Target, a phage tail assembly chaperone from Roseobacter (possibly a single domain of it): MFKIEKEPKFWAEVKVLTPIDDGHREDSFRARFKVQPAETVEQFDLGMNGEDMAEFLRTTVVDLSDIQDDDGKALPFSPELLNTMIGNYGARLAMINTYAAAVAKARAGN

Starting design, a 78-residue minibinder: SEEEEKRERLREEARRRVEEQAELYKEEFPEDADLIEEVAEEVSEEIEEEEDALVKFSGVSFLVKAENALIKAQAKRQ

Backbone model:
């Protein structure tokens, strides 16, 4: 049996804290990421540059699920949906952080 | 070696970025300055132990931790 290795992709749960009237709420959705080479990640200034954060996510996120509109209707993945999630600062940061944690866990679990 | 120098530059840059972000957060949220500094110290320690490929994410690690800590602290004051 011959196996052809593809660029790895994985699903992860992205958790976002949202402030509410009496405290906070944890919301979640799922994102599918492709594993980026280190030299690709090195091109981005992820800690200081919002445009680099957005571009990293646009090139790295290949699917989204468990996201609803204001009416509770499920929103399918699209470039427009990804841009909406990136525009939510908490969700943007959470997606990048979730990616980093998953990659760190995979390296430790070798 | 050249690779050890590159690794140290990555960490020095990551530490500098975390410090810059912490100062901006303390300016914006002066009542939470001690909390923000604790987050910055935690992330700075992580930088020293992190693999080279993951050091680039330390700035985002700080931002997530700082935002979450602020949300919780501000909820307690209300």
């Amino acid at each position: 049996m011959f196996k052809i290795e593809k660029e790895p992709k994985f699903w992860a749960e992205v958790k976002v804290l949202t402030p509410i009237d009496d405290g906070h709420r944890e919301d979640s959705f799922r994102a599918r990421f492709k594993v980026q080479p280190a030299e690709t990640v090195e091109q981005f200034d992820l800690g200081m540059n919002g445009e680099d954060m957005a571009e990293f996510l646009r090139t790295t996120v290949v699917d989204l699920s468990d996201i609803q509109d204001d009416d509770g209707k499920a929103l399918p993945f699209s470039p427009e949906l990804l841009n909406t999630m990136i525009g939510n600062y908490g969700a943007r940061l959470a997606m990048i952080n979730t990616y980093a944690a998953a990659v760190a866990k995979a390296r430790a679990g070798n | 070696s050249e690779e050890e120098e590159k690794r140290e530059r990555l960490r020095e840059e990551a530490r500098r970025r975390v410090e810059e972000q912490a100062e901006l957060y303390k300016e914006e949220f002066p009542e939470d300055a001690d909390l923000i500094e604790e987050v910055a110290e935690e992330v700075s320690e992580e930088i020293e132990e992190e693999e080279d490929a993951l050091v680039k994410f330390s700035g985002v690690s700080f931002l997530v931790k700082a935002e979450n800590a602020l949300i919780k602290a501000q909820a307690k004051r209300q």

The site was a largely helical surface of the target, including V41, L93, I96, Y99 and A100, bordered by a loop (D45 to M48) and a strand region (L17 to H24). The binder laid helix 3 along it and reached the loop with helix 1. All structures and outcomes here were computed, and none was tested experimentally. Edits always refer to binder residues, and each round was compared with the parent, the best design up to that point.

Round 1 made the edits R17->H, L54->T and I71->Y; relative to the parent, predicted binding deteriorated sharply. H17 still touched the target's M48 but lost the salt bridge to D45, as suits a shorter, mostly neutral side chain. T54 kept the target's A104 and let go of V103. Y71 gained hydrogen bonds to the target backbone at I20 and G23 but left L17. Each edit gave something up, so the cause could not be singled out.

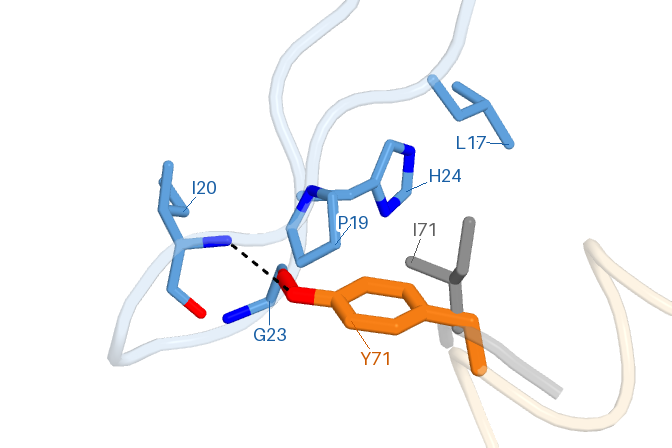
I71->Y beside target L17, P19, I20, G23 and H24, with the old side chain gray, the new one orange and target residues blue. Here and below, any dashes link polar atoms that lie close in one sampled model; some don't hold up in repeat predictions, and the text doesn't count them.

In round 2, the variant with K56->Y and F57->L was predicted to lose much of its affinity. F57 had sat among the target's V41, L46, F56, I96, Y99 and A100, whereas leucine reached only L46 and A100. Y56 made no lasting contact, where lysine had lain against the target's V41 and E42 and hydrogen bonded to the F44 backbone. An underfilled hydrophobic pocket was a likely contributor.

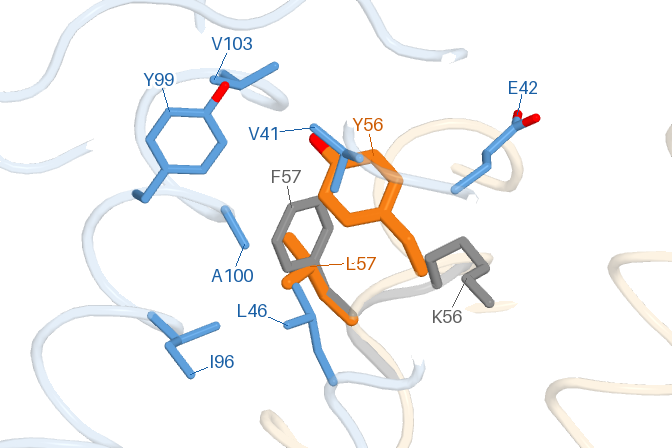
F57->L and K56->Y with target V41, E42, L46, I96, Y99 and A100.

Round 3 examined E20->L, K56->R and V64->Y, which together enhanced modelled binding. L20 settled against the target's M48, which glutamate had only grazed. Y64 added the target's A94 to valine's contacts with L93 and N97. R56 stayed on the target's V41 and E42, without the backbone hydrogen bond. Broader nonpolar contact plausibly explained the gain, and all three edits were carried forward.

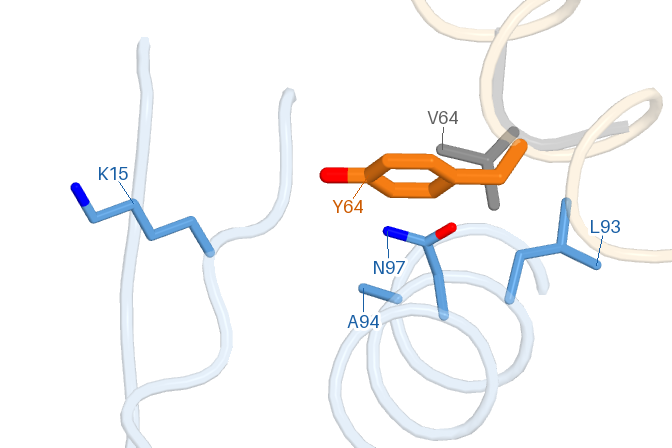
V64->Y with target L93, A94 and N97.

For round 4, with R17->K and E67->H, the computed change in binding was an increase. K17 preserved the salt bridge to the target's D45 and the contact with M48, dropping only G47. H67 lay against the target's Y89 and L93, as glutamate had. The contacts did not explain the gain, though a mostly neutral ring may suit those nonpolar neighbours better than a carboxylate. This variant became the parent.

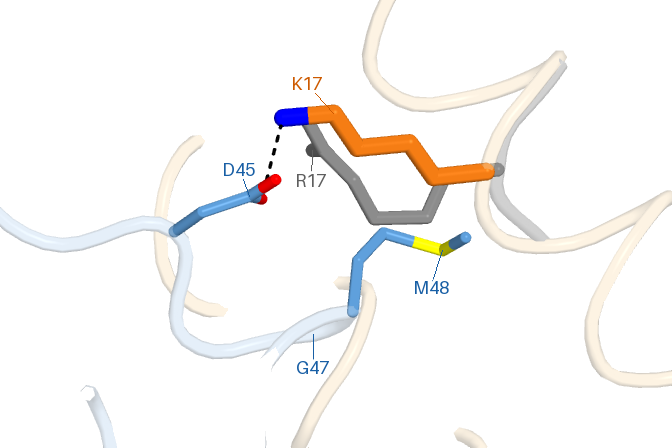
R17->K with target D45, G47 and M48.

Round 5 introduced Q21->N, L63->Y and Y64->Q, and predicted binding fell far below the parent's. N21 kept the hydrogen bond to the target's G47 backbone but no longer reached M48. Y63 added the target's M53, while Q64 gave up A94 and hydrogen bonded to N97. Nearby, the binder's H67 came off L93. The new contacts, including a hydrogen bond from binder Y25 to target Y89, apparently did not make up for the lost packing.

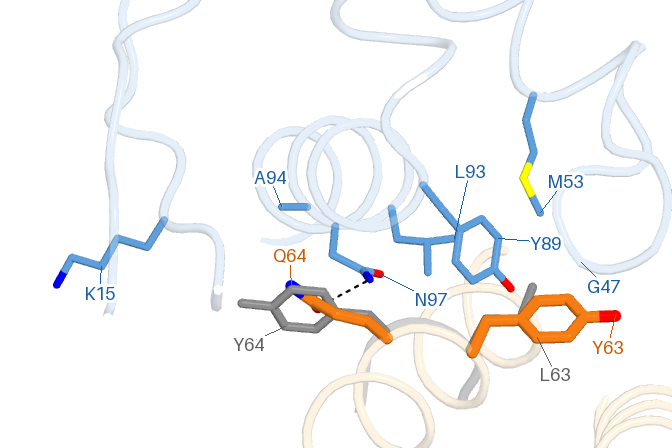
Y64->Q and L63->Y with target M53, Y89, L93, A94 and N97.

The round 6 variant, K72->R with A75->G, was expected to keep about the parent's affinity. Arginine lay against the target's L17 and H24 just as lysine had. Glycine only brushed the target's D22 and G23, suggesting that alanine's contact with G23 contributed little. Neither edit was kept.

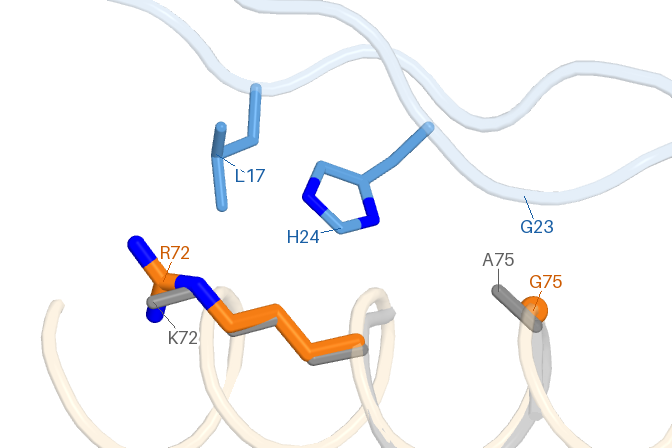
K72->R and A75->G with target L17, G23 and H24.

Round 7 tested F57->L with A75->H, and modelled binding was greatly diminished. L57 touched the target's L46, Y99 and A100 but missed V41, F56 and I96. H75 added contact with the target's D22 and a hydrogen bond to the G23 backbone. Leucine at 57 had now accompanied a large drop with two different partner edits, which pointed to the missing ring.

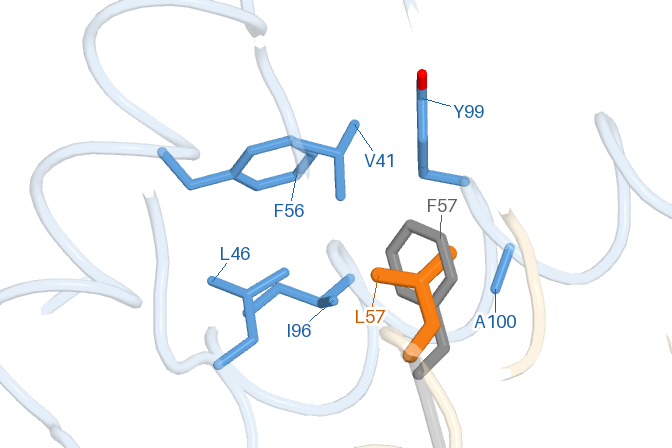
F57->L with target V41, L46, F56, I96, Y99 and A100.

In round 8, K17->H and A75->L gave a decrease in computed binding. As in round 1, histidine held on to the target's M48 but lost the salt bridge with D45. L75 found no stable partner, where alanine had touched the target's G23. Since loosening that contact had been tolerated in round 6, the lost charge pair was the likelier cause, though leucine's bulk could also have mattered.

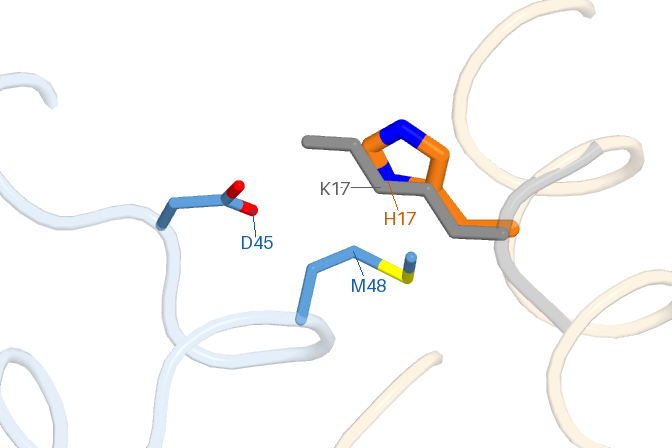
K17->H with target D45 and M48.

Round 9 made the edits R56->Y and K72->N; predicted binding was essentially unchanged, and the parent stayed. Y56 remained against the target's E42 without arginine's salt bridge. N72 left the target's L17 but hydrogen bonded to H24. Neither positive charge appeared essential, and the tolerance of tyrosine here further implicated F57->L in round 2.

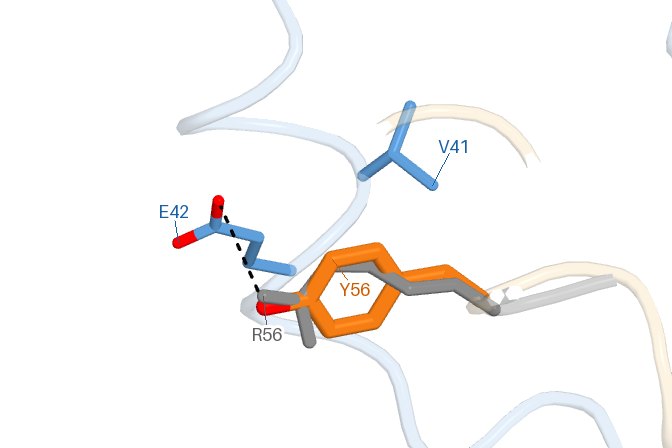
R56->Y with target V41 and E42.

The round 10 variant, carrying A53->E, R56->M and Y64->F, was predicted to bind about as well as the parent and was not kept. E53 formed a salt bridge with the target's R107 and touched A38, while M56 traded the salt bridge to the target's E42 for contact with V41 and E42. These changes may have offset each other. F64 matched tyrosine's contacts with the target's L93, A94 and N97, suggesting that the ring mattered more than the hydroxyl.

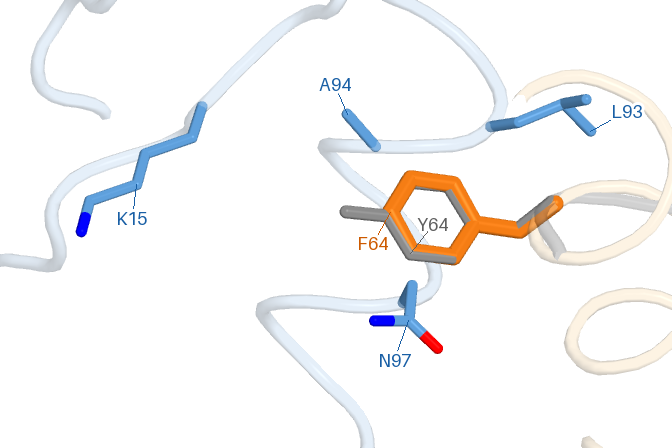
Y64->F with target L93, A94 and N97.

Round 11 examined V39->I and E51->D, which left modelled binding largely unaffected. Position 39, in helix 2, had no steady contact with the target in either form. In the binder's loop, aspartate maintained the salt bridge to the target's R107 despite its shorter reach. The parent was retained.

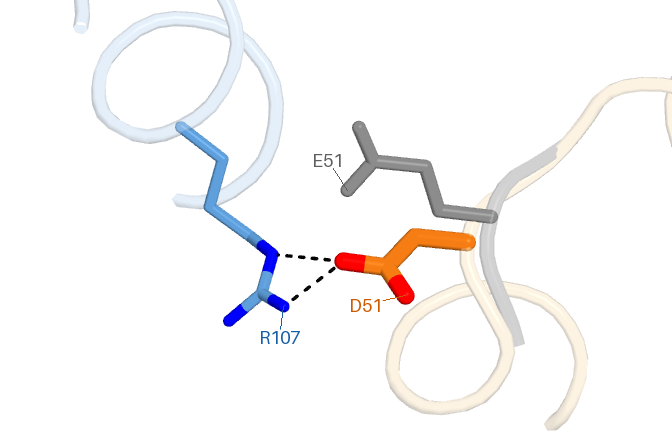
E51->D with target R107.

For round 12, with F57->I and I71->W, the computed change was a large decrease in binding. Isoleucine made no sustained contact with the pocket that phenylalanine had filled, so hydrophobicity alone seemed insufficient there. W71 kept the target's P19 and H24 but lost L17, as tyrosine had, and the binder's A75 came away from G23. A hydrogen bond from binder Y64 to the target's K15 backbone did not rescue the design.

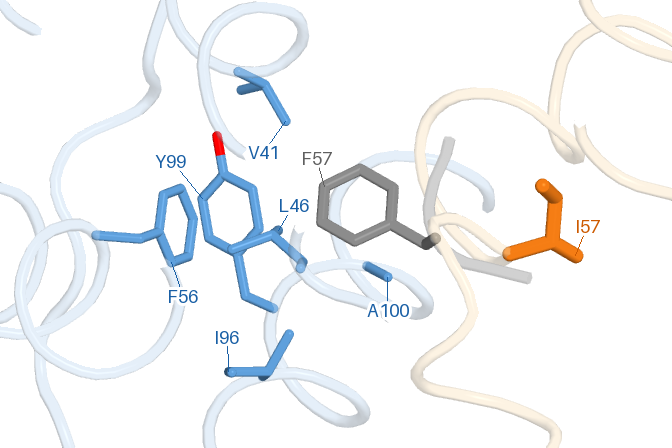
F57->I with target V41, L46, F56, I96, Y99 and A100.

Round 13 introduced A53->K and F57->T, and predicted binding deteriorated steeply. The small, polar threonine touched only the target's A100, leaving most of the pocket vacant. K53 lay against the target's A104, and its charge may have been unwelcome near R107. The vacant pocket was the explanation most consistent with earlier rounds.

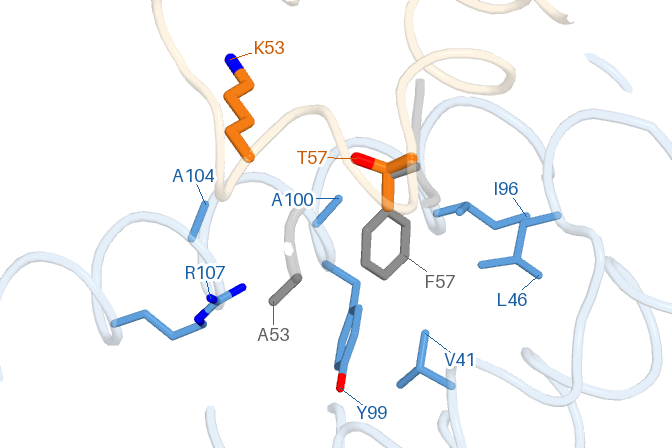
F57->T and A53->K with target V41, L46, I96, Y99, A100, A104 and R107.

In round 14, the variant with F57->W and K72->L was expected to lose affinity. Tryptophan retained phenylalanine's contacts except the one with the target's F56, and L72 touched the target's L17 and H24 as before. The drop was milder than with nonaromatic residues at 57. A larger ring may have fitted the pocket imperfectly, although a cost from L72 could not be excluded.

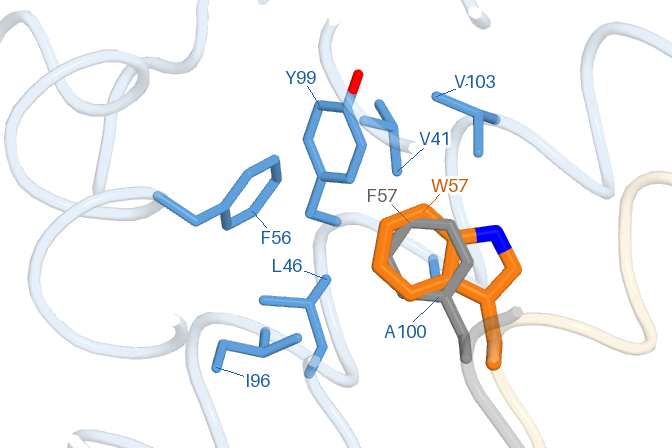
F57->W with target V41, L46, F56, I96, Y99 and A100.

Round 15 tested L54->I and G59->V, and modelled binding was enhanced. I54 reached the target's V103 as well as A104, and V59 rested on the target's G47, which glycine had hardly touched. The binder's A53 and R56 also picked up the target's R107 and V41, respectively. In helix 1, L20 left the target's M48 and Q21 lost its hydrogen bond to G47. Closer packing along helix 3 seemed to outweigh those losses, and both edits were carried forward.

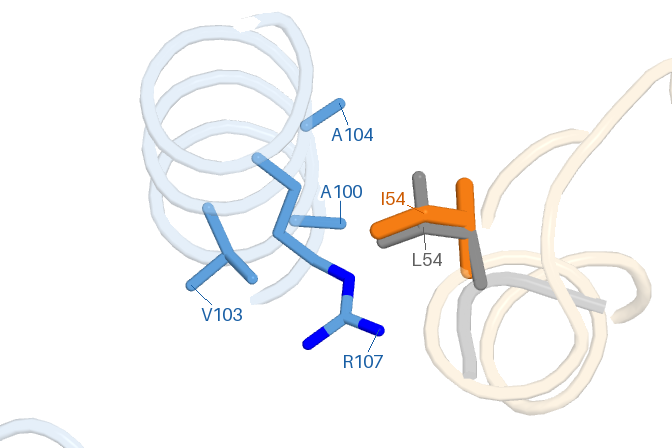
L54->I with target A100, V103, A104 and R107.

In round 16, Y25->L and E48->N produced no appreciable change in computed binding. The binder's Y25 had only skimmed the target's Y89, and leucine made no regular contact. Binder position 48 stayed clear of the target throughout. H67 slipped off the target's Y89 at no evident cost, and neither edit was adopted.

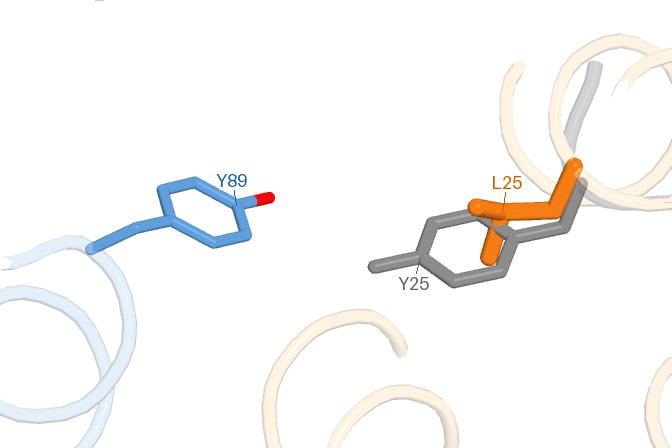
Y25->L with target Y89.

Round 17 made the edits E51->I, V60->L and I71->A; relative to the parent, predicted binding was much weaker. I51 touched the target's A108 but forfeited the salt bridge to R107. A71 lost isoleucine's hold on the target's L17, P19 and H24. L60 added the target's G47, but the binder's F57 lost I96 and R56 lost V41, perhaps through crowding. Any of the three edits could have contributed.

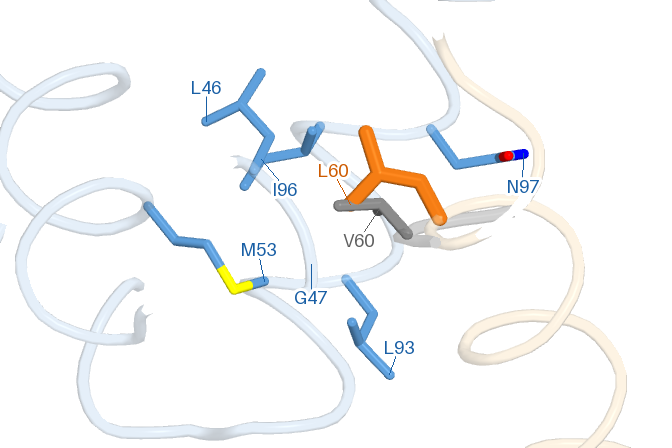
V60->L with target L46, G47 and I96.

The round 18 variant, A53->V with N68->K, was predicted to keep roughly the parent's affinity. V53 touched the target's R107 and K68 the target's L17, just as their predecessors had, so the extra size found no new partner. A hydrogen bond from binder Y25 to target Y89 appeared without evident benefit. The parent stayed.

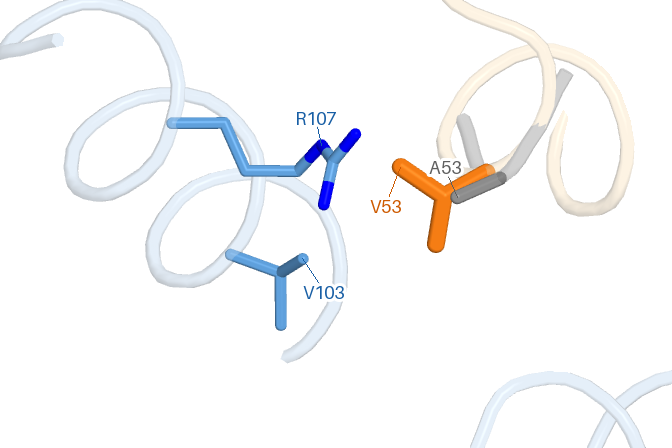
A53->V with target V103 and R107.

The best design was the round 15 variant, which combined R17->K, E20->L, L54->I, K56->R, G59->V, V64->Y and E67->H. It was predicted to bind far better than the starting design, with a confidently modelled interface.

Its sequence: SEEEEKRERLREEARRKVELQAELYKEEFPEDADLIEEVAEEVSEEIEEEEDAIVRFSVVSFLYKAHNALIKAQAKRQ

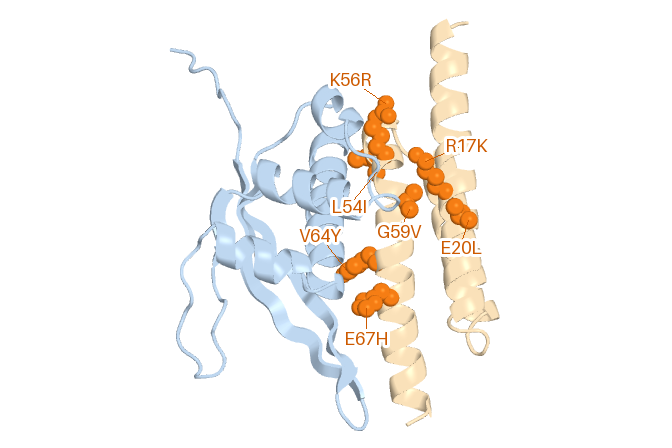
The whole final complex, with the target pale blue, the binder pale orange and side chains that differ from the start as orange spheres.

Although edits were never tested singly, the predictions most consistently favored phenylalanine at binder position 57, filling the pocket formed by the target's V41, L46, F56, I96, Y99 and A100. Around it they favored compact hydrophobic residues: I54 on the target's V103 and A104, V59 on G47, and V60 on L46 and I96. Further along helix 3, they favored an aromatic ring at 64 over the target's L93, A94 and N97, with L63 and H67 alongside, and isoleucine at 71 against the target's L17, P19 and H24.

At the edges, the preferred designs had lysine or arginine at 17 for the target's D45 and an acidic residue at 51 for R107. Binder positions 53, 56, 68 and 72 accepted several side chains. The predictions argued against replacing F57, especially with a nonaromatic residue, against histidine at 17, and, less certainly, against aromatic residues or alanine at 71 and bulky ones at 75. New hydrogen bonds gained at the expense of packing brought no predicted benefit.